The surface that the binder covers lies beside the active site of a protein-tyrosine-phosphatase from Lactobacillales, one of the enzymes that remove phosphate from tyrosine side chains. It is a mixed surface. An exposed tryptophan stands on one loop, a small greasy patch of alanine and leucine ends a helix, a pair of tyrosines sits near the catalytic loops, and several acidic side chains are scattered between them. The binder is a 72-residue minibinder that lays its first two helices across this ground, while its third helix has no listed contact with the target. Every structure described here is a model, and every effect on binding was calculated, not measured at the bench.

Target sequence: MTKVLFVCLGNICRSPMAEAIYKAEIAKRNLDWQIDSAATSSWEVGHSAHPGTKKRLRQADLSSEGLISRQITEADFAKFDWIIGMDQSNVETLQALAPADTTAKIRSYLSVVPGKETAEVPDPYYTGDFEETYQLLQEGIPFWLEVISSEK

Starting binder sequence: QNYTEEELAERYRKHKEEFLEEQRKNGKSPEKLEKISRNIFDGTARQPLRKKFPHLSKEEFEEKAKKFIEEN

The predicted pose of the binder on its target:
């Protein structure tokens, strides 16, 4: 069973949106994956997803139920095979938090998308643009499915 | 909005001090602690400040955020 953790700063906008999107994708494809999300910061812990994230997911007929912010722990680095940050700040933080014996693959979300390997998923908390964030997450789906399925 | 700017500053400092001390006890080097502080807490400061001051221009907001971070 492949285990994937999406991570952003607050776990209320980007990573919960990714979690909901990928849960639907793996269900549709009958993939035996575990999908979760977490924050690098504790600021929003216990809060549900941002209203803008909930709205955009509802527009896509995707559930936002159970999307509750939590902070990443050292146990997550042992549990998950892939830990995917939304921007470079997330990836640097994940690398700094990771225990020395971590085997999880830590990557940026757009790193697998040709032509966008150094791009970042914008934080709609700042931009106000949840559609842009959603579309970038959608664009990454076929590439992440390929990358993760091709590695054992 | 339930917090004054001073209450946000106190909460920000408490979260930051507790988290960084935990990472220090876990053996994180000074270089890693600086990266963690910058990457987590600079962003953590901006979210509640943007919510509290939604009418500031981009430039005014960044000046306020930088000052808040520098002072806390």
């Amino acid at each position: 069973m492949t285990k994937v953790l999406f991570v952003c700063l607050g776990n209320i906008c980007r990573s919960p949106m990714a979690e909901a999107i990928y849960k639907a994708e793996i269900a549709k494809r009958n993939l035996d994956w575990q999908i979760d999300s977490a924050a690098t910061s504790s600021w929003e812990v216990g809060h549900s997803a941002h209203p803008g994230t909930k709205k955009r997911l509802r527009q896509a007929d995707l559930s936002s139920e159970g999307l509750i912010s939590r902070q990443i722990t050292e146990a997550d680095f042992a549990k998950f095979d892939w830990i995917i940050g939304m921007d470079q700040s997330n990836v640097e933080t994940l690398q700094a938090l990771a225990p020395a014996d971590t085997t999880a693959k830590i990557r940026s979300y757009l790193s697998v998308v040709p032509g966008k390997e150094t791009a970042e998923v914008p934080d709609p908390y700042y931009t106000g643009d949840f559609e842009e964030t959603y579309q970038l997450l959608q664009e990454g789906i076929p590439f992440w499915l390929e990358v993760i399925s091709s590695e054992k | 909005q339930n917090y004054t700017e001073e209450e946000l500053a106190e909460r920000y400092r408490k979260h930051k001090e507790e988290f960084l001390e935990e990472q220090r006890k876990n053996g994180k080097s000074p270089e890693k602690l600086e990266k963690i502080s910058r990457n987590i807490f600079d962003g953590t400061a901006r979210q509640p400040l943007r919510k509290k001051f939604p009418h500031l221009s981009k430039e005014e907001f960044e000046e306020k955020a930088k000052k808040f971070i520098e002072e806390n």

In the starting model, binder helix 1 ran from Arg11, against target Trp43, to Phe19 and Gln23, against target Leu97. Lys28, in the loop that follows, paired with target Glu74. Helix 2 placed Ile36 on target Ala96 and Leu97, Asn39 near target Ser89, Glu92 and Thr93, and Gln47 on target Tyr125. Each mutant below was compared with the parent, the best design up to that point.

The first mutant was p.Tyr12His/p.Gln23Gly/p.Lys51Arg. In the parent, Tyr12 grazed target Trp43, Gln23 lay against target Leu97, and Lys51 only brushed target Tyr125. The mutant was predicted to bind more weakly, so the parent stayed. Its modelled placement was too uncertain for new contacts to be read. Glycine has no side chain with which to cover Leu97, which may have contributed, but the three substitutions cannot be separated.

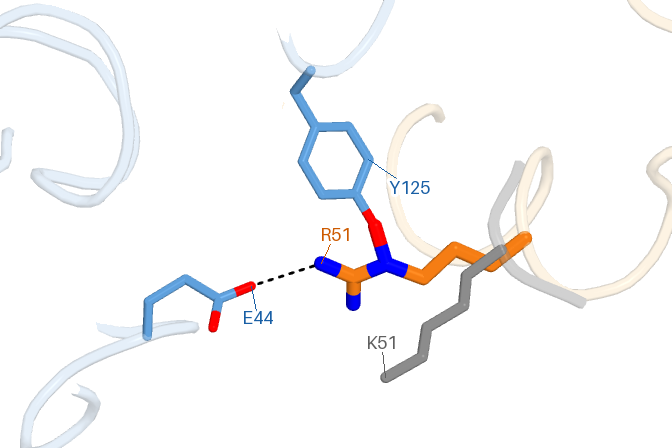
Close-up of p.Lys51Arg near target Glu44 and Tyr125, with the old side chain in gray, the new one in orange and the target's residues in blue. Here and below, any dashes link polar atoms that lie close in one sampled model; the text goes by what most predictions agree on, which may be fewer bonds.

p.Lys32Gln changed a residue near the start of helix 2 whose side chain rested on target Ala96. The calculation disfavored it, and the parent was kept. No reliable new pose was available, and the old contact alone does not explain the loss.

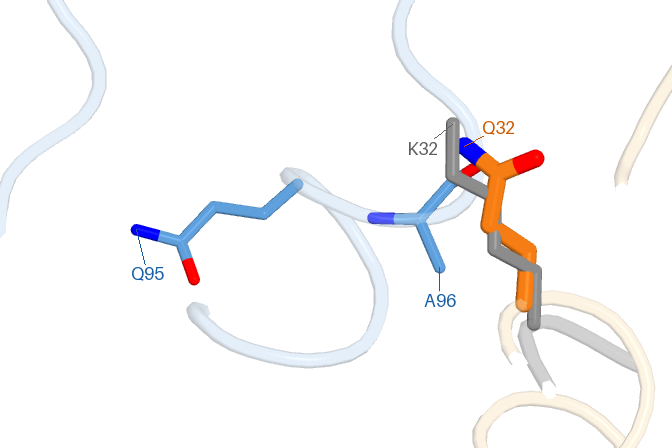
Close-up of p.Lys32Gln with target Gln95 and Ala96.

p.His15Gln lay in the middle of helix 1, where His15 hydrogen-bonded to target Ser42. The modelled interaction became much stronger, and Gln15 was carried into the new parent. Glutamine kept the hydrogen bond to Ser42 and also packed against target Trp43. A flexible, polar side chain probably suits this spot because it can serve both neighbors.

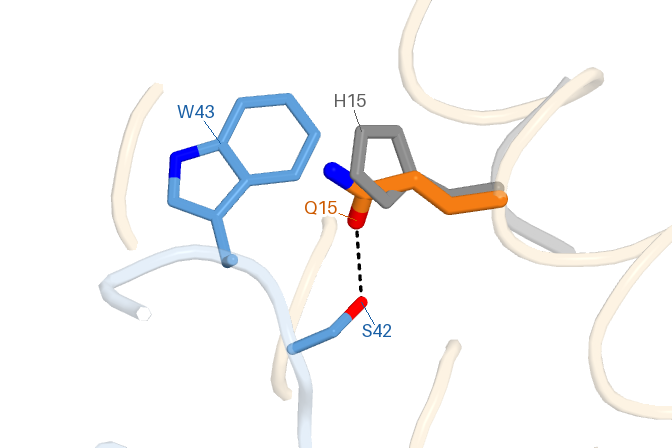
Close-up of p.His15Gln with target Ser42 and Trp43.

p.Gln1Asn/p.Asn39Val/p.Thr44Ser touched three contacts. Gln1 hydrogen-bonded to target His47; Asn39 packed on target Ser89 and hydrogen-bonded to target Glu92; Thr44 hydrogen-bonded to target Ser41 and packed on target Trp43. This mutant was a far poorer predicted binder, and the parent stood. The model gave no trustworthy new contacts. Valine cannot hydrogen-bond to Glu92 through its side chain, a possible part of the loss, though the other two substitutions may share it.

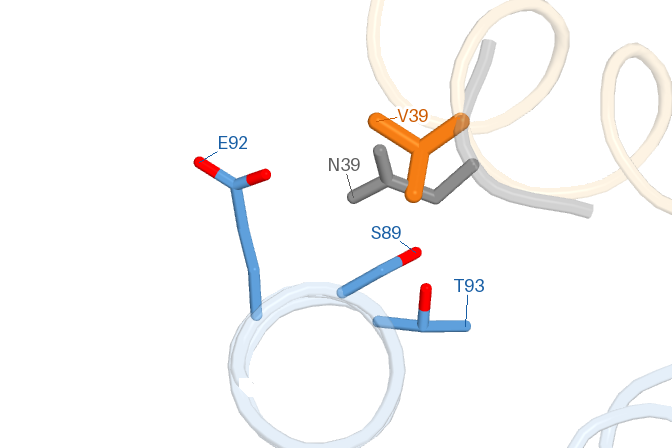
Close-up of p.Asn39Val, laid onto the parent's pose, with target Ser89, Glu92 and Thr93.

p.Phe19Tyr/p.Asn39Glu/p.Ile40Glu altered both helices. Phe19 covered target Gln71 and Leu97, Asn39 engaged target Ser89 and Glu92, and Ile40 packed on target Thr40, Ser41 and Thr93. Predicted binding was sharply diminished, leaving the parent in place. Without a dependable pose, the cause can only be inferred: Glu39 would bring a negative charge toward the target's own Glu92. The triple does not show how much each substitution cost.

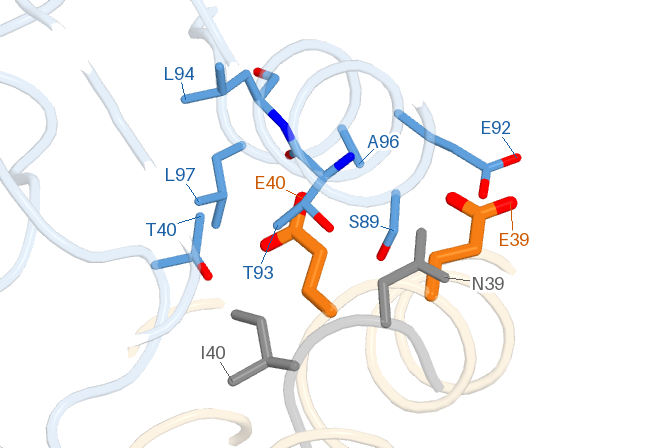
Close-up of p.Asn39Glu and p.Ile40Glu, laid onto the parent's pose, with target Thr40, Ser89, Glu92, Thr93, Leu94, Ala96 and Leu97.

p.Gln47Arg sat farther along helix 2. Gln47 packed on target Leu9, Tyr125 and Tyr126, and its backbone hydrogen-bonded to both tyrosines. The mutant was predicted to bind more tightly, and Arg47 joined the parent. It still packed on Leu9 and Tyr125, and it formed salt bridges with target Glu44 and Asp123. Its positive charge between two acidic residues is the likely reason.

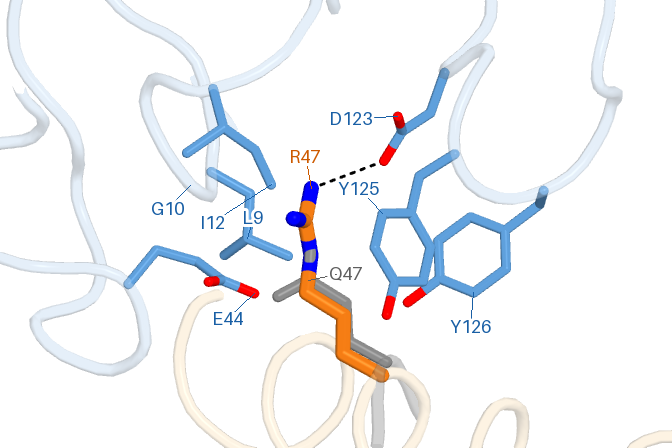
Close-up of p.Gln47Arg with target Leu9, Gly10, Ile12, Glu44, Asp123, Tyr125 and Tyr126.

p.Lys28Glu/p.Ile36Tyr/p.Thr44Ile changed the loop and helix 2. Lys28 made a salt bridge with target Glu74, packed on target Leu97 and hydrogen-bonded to that leucine's backbone. Ile36 packed on target Ala96 and Leu97, while Thr44 hydrogen-bonded to target Ser41 and packed on target Trp43. The calculation strongly disfavored the mutant, so none of the three was kept. Its pose was unreliable, but Glu28 would set negative against negative at Glu74, a plausible contributor within an unseparated trio.

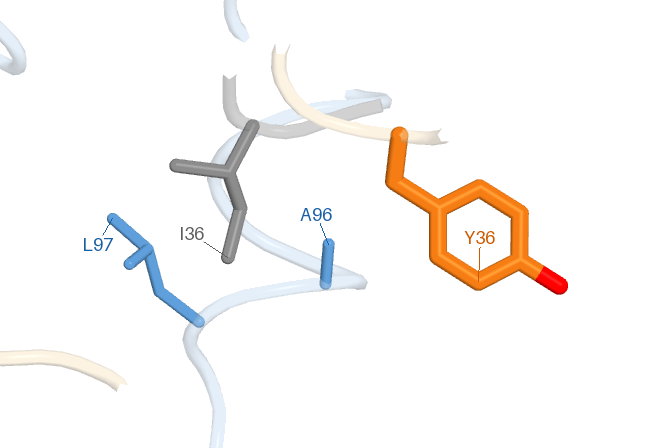
Close-up of p.Ile36Tyr, laid onto the parent's pose, with target Ala96 and Leu97.

p.Lys32Pro returned to the residue resting on target Ala96. The modelled interaction became much weaker, and Lys32 remained in the parent. No new contact could be assigned with confidence. Proline's shorter side chain may simply have covered Ala96 less well.

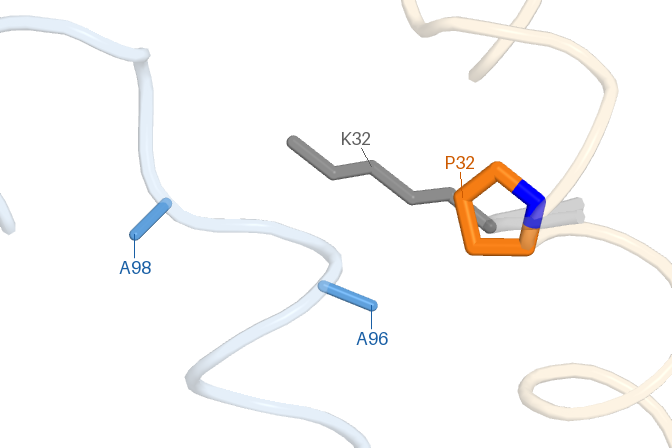
Close-up of p.Lys32Pro with target Ala96 and Ala98.

p.Phe19Arg replaced the aromatic ring that packed on target Gln71 and Leu97. On its own, this substitution was predicted to diminish binding greatly, and the parent was retained. Arg19 made only faint contact with target Thr40, Gln71 and Leu97. Elsewhere, Lys35 gained packing on target Glu92, Asn39 on Thr93 and Arg47 on Tyr126, but Arg11 lost its hydrogen bond to the backbone of Trp43, Gln23 its packing on Leu97, and Lys28 its salt bridge with Glu74. A charged side chain is probably a poor substitute for an aromatic one against Leu97.

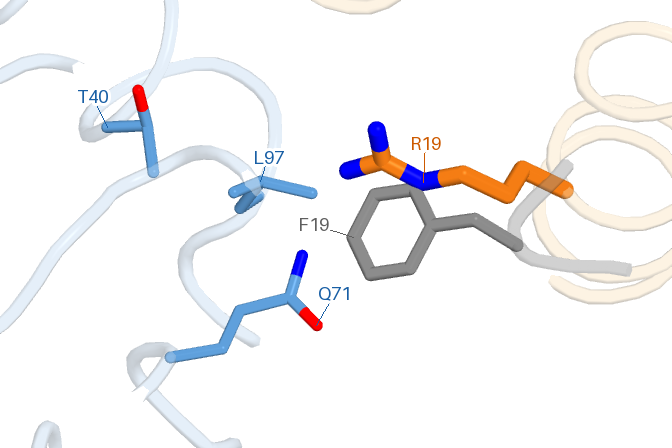
Close-up of p.Phe19Arg with target Thr40, Gln71 and Leu97.

p.Asn26Gln/p.Gly43Glu/p.Arg46Leu combined one change in helix 1 with two in helix 2. Asn26 packed on target Glu74 and hydrogen-bonded to it, Gly43 used its backbone to hydrogen-bond to target Tyr126, and Arg46 packed on Tyr126. The mutant was a poorer predicted binder, and the parent continued unchanged. Glu43 found a hydrogen bond to target Ser89, but Gln26 and Leu46 hardly met their old partners. The Gln15–Ser42 hydrogen bond and the Lys28–Glu74 salt bridge also disappeared. Those losses plausibly outweighed the gain, without singling out one substitution.

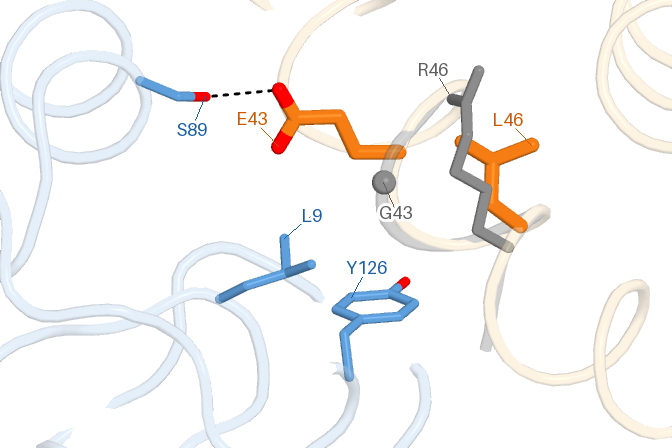
Close-up of p.Gly43Glu and p.Arg46Leu with target Leu9, Ser89 and Tyr126.

p.Gln15Asn/p.Lys32Ala/p.Asn39Lys altered three contact residues. Gln15 hydrogen-bonded to target Ser42 and packed on target Trp43, Lys32 packed on target Ala96, and Asn39 hydrogen-bonded to target Glu92. Predicted binding fell heavily, so the parent stayed as it was. The new placement could not be trusted. Asparagine is shorter than glutamine and may not have served both Ser42 and Trp43, but the other changes confound that reading.

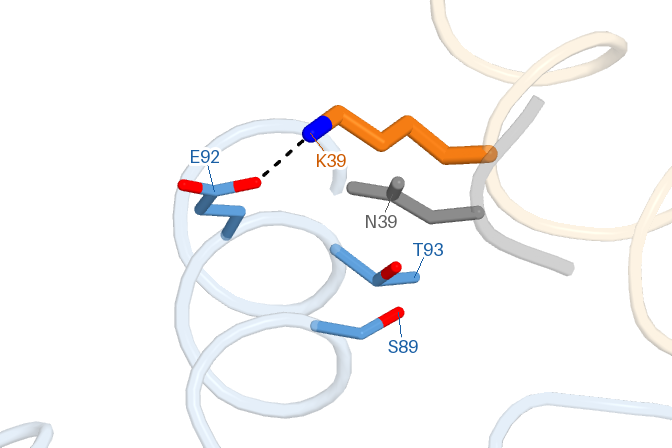
Close-up of p.Asn39Lys with target Ser89, Glu92 and Thr93.

p.Leu8Phe/p.Gln23Arg/p.Gly43His changed Leu8, which lightly touched target Trp43, Gln23, which packed on target Leu97, and Gly43, whose backbone hydrogen-bonded to target Tyr126. The result was a much weaker modelled interaction, and the parent was unchanged. With no confident placement of the mutant, the contacts do not reveal which substitution was responsible.

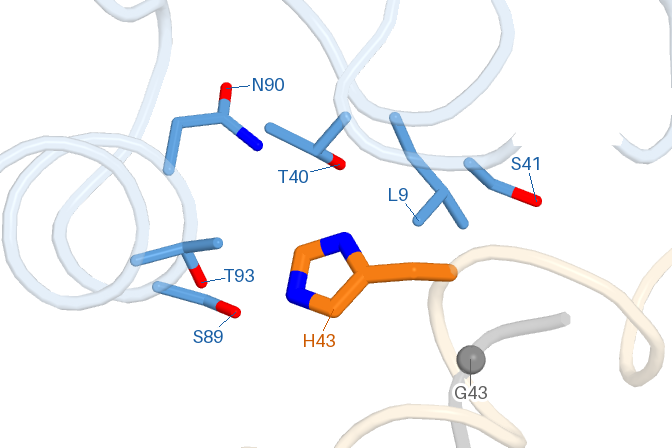
Close-up of p.Gly43His, laid onto the parent's pose, with target Leu9, Thr40, Ser41, Ser89, Asn90 and Thr93.

p.Lys32Gln/p.Lys35Val/p.Lys51Glu replaced three lysines on helix 2. Lys32 packed on target Ala96, Lys35 had no lasting contact with the target, and Lys51 barely reached target Tyr125. The calculation favored this mutant, and all three substitutions entered the parent. Gln32 kept the packing on Ala96, Val35 now packed on target Glu92 and Ala96, and Glu51 still only skimmed Tyr125. Asn39 gained hydrogen bonds to the backbone of Ser89 and to Thr93. Nonpolar Val35 beside Ala96 is a reasonable partial explanation. Gln32 had been disfavored alone in the original binder, so its own share here is unknown.

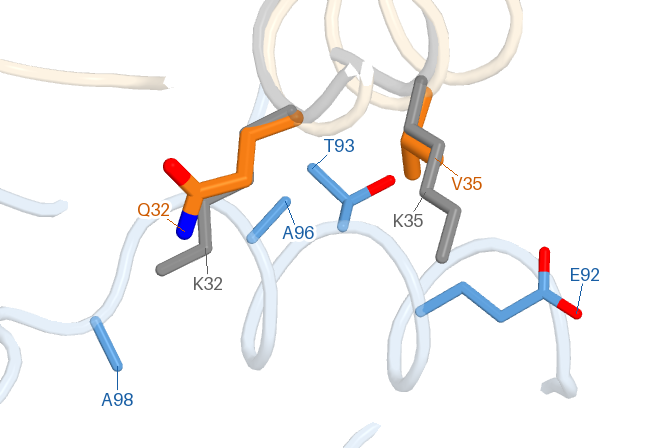
Close-up of p.Lys32Gln and p.Lys35Val with target Glu92, Thr93, Ala96 and Ala98.

p.Gln15Leu/p.Arg38Gln/p.Glu62Met spanned all three helices. Gln15 hydrogen-bonded to target Ser42 and packed on target Trp43, Arg38 touched target Glu92 lightly, and Glu62 had no steady partner. The mutant was predicted to bind more weakly, and its parent was kept. Leu15 still packed on Trp43 but lost the bond to Ser42; Gln38 and Met62 made no lasting contact, although Glu51 gained a hydrogen bond to Tyr125. Leucine's inability to hydrogen-bond through its side chain probably mattered, but it was not tested alone.

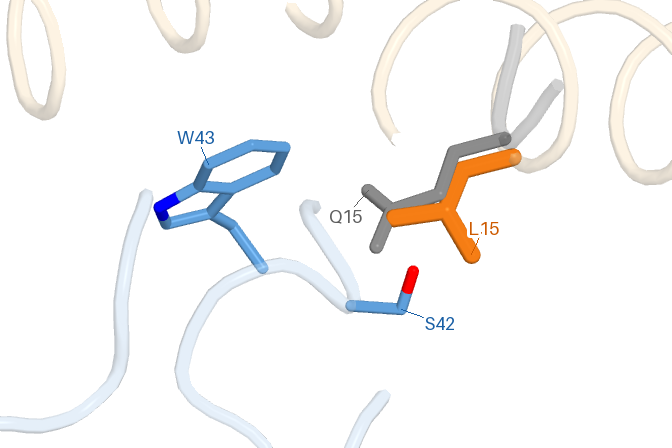
Close-up of p.Gln15Leu with target Ser42 and Trp43.

p.Ser37Arg/p.Gly43Lys/p.Pro48Glu changed helix 2 again. Ser37 had no steady contact, Gly43 slightly touched target Leu9, and Pro48 packed on target Trp43. The triple was predicted to boost binding, and all three substitutions were carried forward. Arg37 still touched nothing steadily. Lys43 packed on target Ser89, with its backbone hydrogen-bonded to Tyr126, while Glu48 both packed on and hydrogen-bonded to Trp43 despite lying near the like-charged Glu44. Tyr12 gained packing on Trp43, and Lys28 exchanged its salt bridge with Glu74 for hydrogen bonds to the backbone of Ala96 and Ala98. Asn39 lost its bonds to the Ser89 backbone and Thr93. Glu48's added polar contact may have helped, but no single substitution can claim the gain.

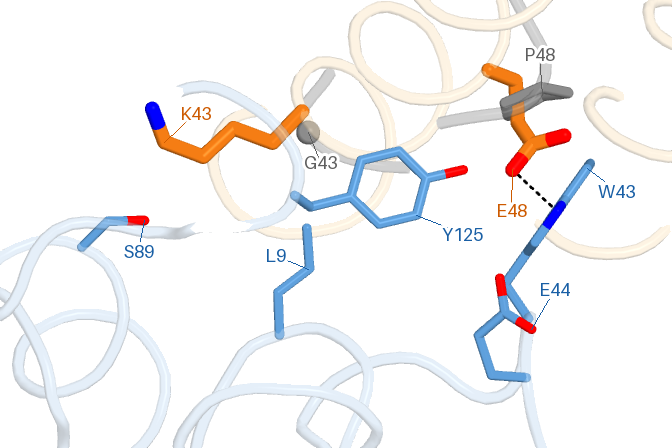
Close-up of p.Gly43Lys and p.Pro48Glu with target Leu9, Trp43, Glu44, Ser89 and Tyr125.

p.Ile36Val trimmed a side chain that packed on target Ala96 and Leu97. Predicted binding was essentially unchanged, and the parent kept Ile36. Val36 packed only on Leu97, and Phe19 lost its contact with Gln71. Both side chains are nonpolar and similar in size, which probably explains the small effect.

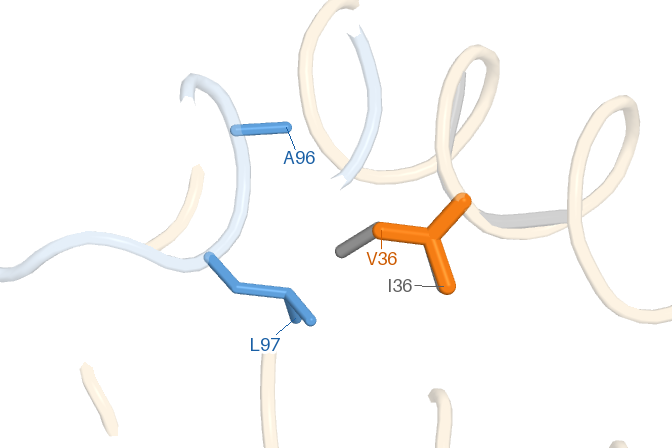
Close-up of p.Ile36Val with target Ala96 and Leu97.

p.Gln32Thr/p.Ile40Leu/p.Arg47Met altered helix 2 at three contacts. Gln32 packed on target Ala96; Ile40 on target Thr40, Ser41 and Thr93; and Arg47 on target Leu9, Tyr125 and Tyr126, with a salt bridge to Asp123. The mutant was a far poorer predicted binder, so the parent persisted. Thr32 kept Ala96, Leu40 lost Thr93, and Met47 packed on Leu9, Trp43 and both tyrosines but had no charge to offer Asp123. Arg11 and Gln15 lost hydrogen bonds to the Trp43 backbone and Ser42, Tyr12 no longer packed on Trp43, and Glu51 came near like-charged Glu44. The missing salt bridge is a likely contributor, not an isolated cause.

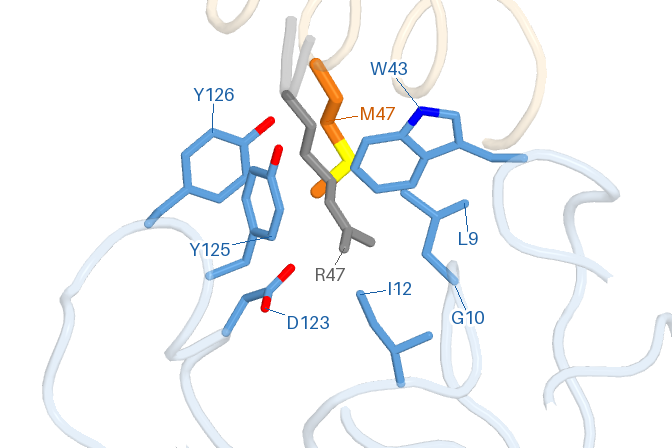
Close-up of p.Arg47Met with target Leu9, Gly10, Ile12, Trp43, Asp123, Tyr125 and Tyr126.

p.Gln32Phe placed an aromatic ring where Gln32 had packed on target Ala96. The modelled interaction grew weaker, and Gln32 stayed in the parent. Phe32 packed on both Ala96 and Leu97, and Glu51 packed on Tyr125, but Phe19 lost Gln71 and Leu97, and Gln23 lost Leu97. The bulky ring probably crowded out contacts that were already working.

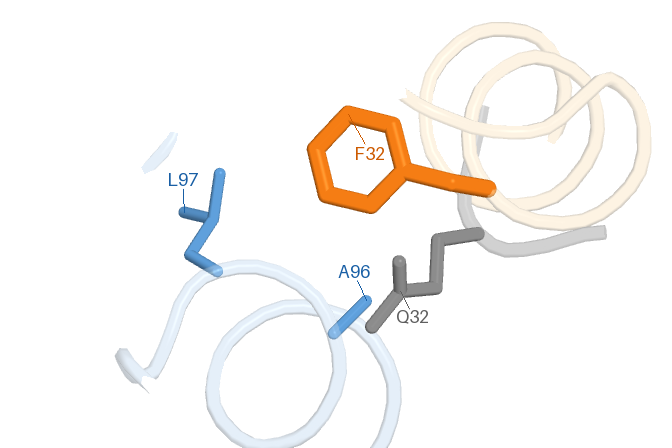
Close-up of p.Gln32Phe with target Ala96 and Leu97.

p.Arg11Lys/p.Ser29Thr/p.Ala65Leu changed Arg11, which packed on target Trp43 and hydrogen-bonded to its backbone, along with Ser29 and Ala65, neither of which had a steady target contact. The calculation placed mutant and parent about level, and the parent was retained. Lys11 preserved both contacts with Trp43, while Thr29 and Leu65 added none. Lys28 packed on Ala96 but lost its hydrogen bonds to the backbone of Ala96 and Ala98. Keeping the positive charge at position 11 may account for the near-even result.

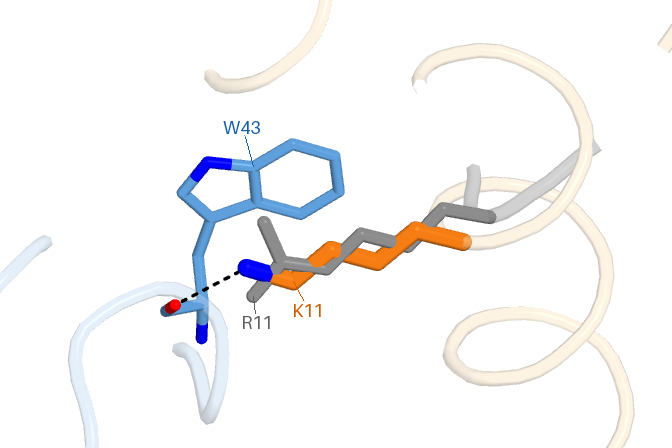
Close-up of p.Arg11Lys with target Trp43.

The best design was therefore the parent that emerged from p.Ser37Arg/p.Gly43Lys/p.Pro48Glu. It also carried Gln15, Gln32, Val35, Arg47 and Glu51, and it was predicted to bind far more tightly than the starting binder.

Final binder sequence: QNYTEEELAERYRKQKEEFLEEQRKNGKSPEQLEVIRRNIFDKTARRELREKFPHLSKEEFEEKAKKFIEEN

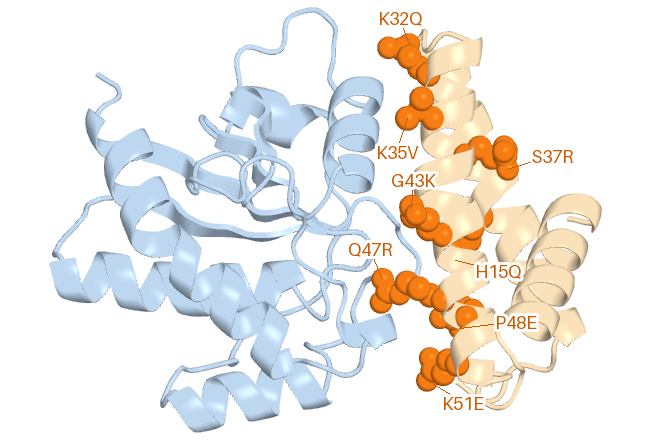
The whole final complex, with the target in pale blue, the binder in pale orange and the side chains that differ from the start shown as orange spheres.

Taken together, the predictions favor a binder that matches each part of this mixed surface separately. Against target Leu97 and Gln71, position 19 wants an aromatic side chain: phenylalanine served, and arginine alone was costly. Position 36 wants a medium-sized nonpolar residue, with isoleucine and valine nearly equal. Beside target Ala96, glutamine at position 32 suited the later design, while proline and phenylalanine were disfavored when tested alone; glutamine's early failure shows that the surroundings matter.

Near target Ser42 and Trp43, position 15 favors glutamine, which can hydrogen-bond and pack at once. Leucine and asparagine appeared there only in losing combinations. Position 11 seems to accept either arginine or lysine. Position 47 favors arginine, whose positive charge suits target Asp123. Asn39 is best left alone for now, since valine, glutamic acid and lysine all came in strongly disfavored groups, though none was tested singly. Lys28, Ile40 and Thr44 also hold useful contacts, but evidence for keeping them comes only from combinations.

What to avoid is a charged side chain in place of Phe19, excess bulk at position 32 and, more tentatively, new negative charge facing target Glu74 or Glu92. That last caution is not a ban on acids, because Glu48 was part of a favored triple despite its proximity to target Glu44. Single substitutions at the positions tested only in groups would show which of these lessons hold.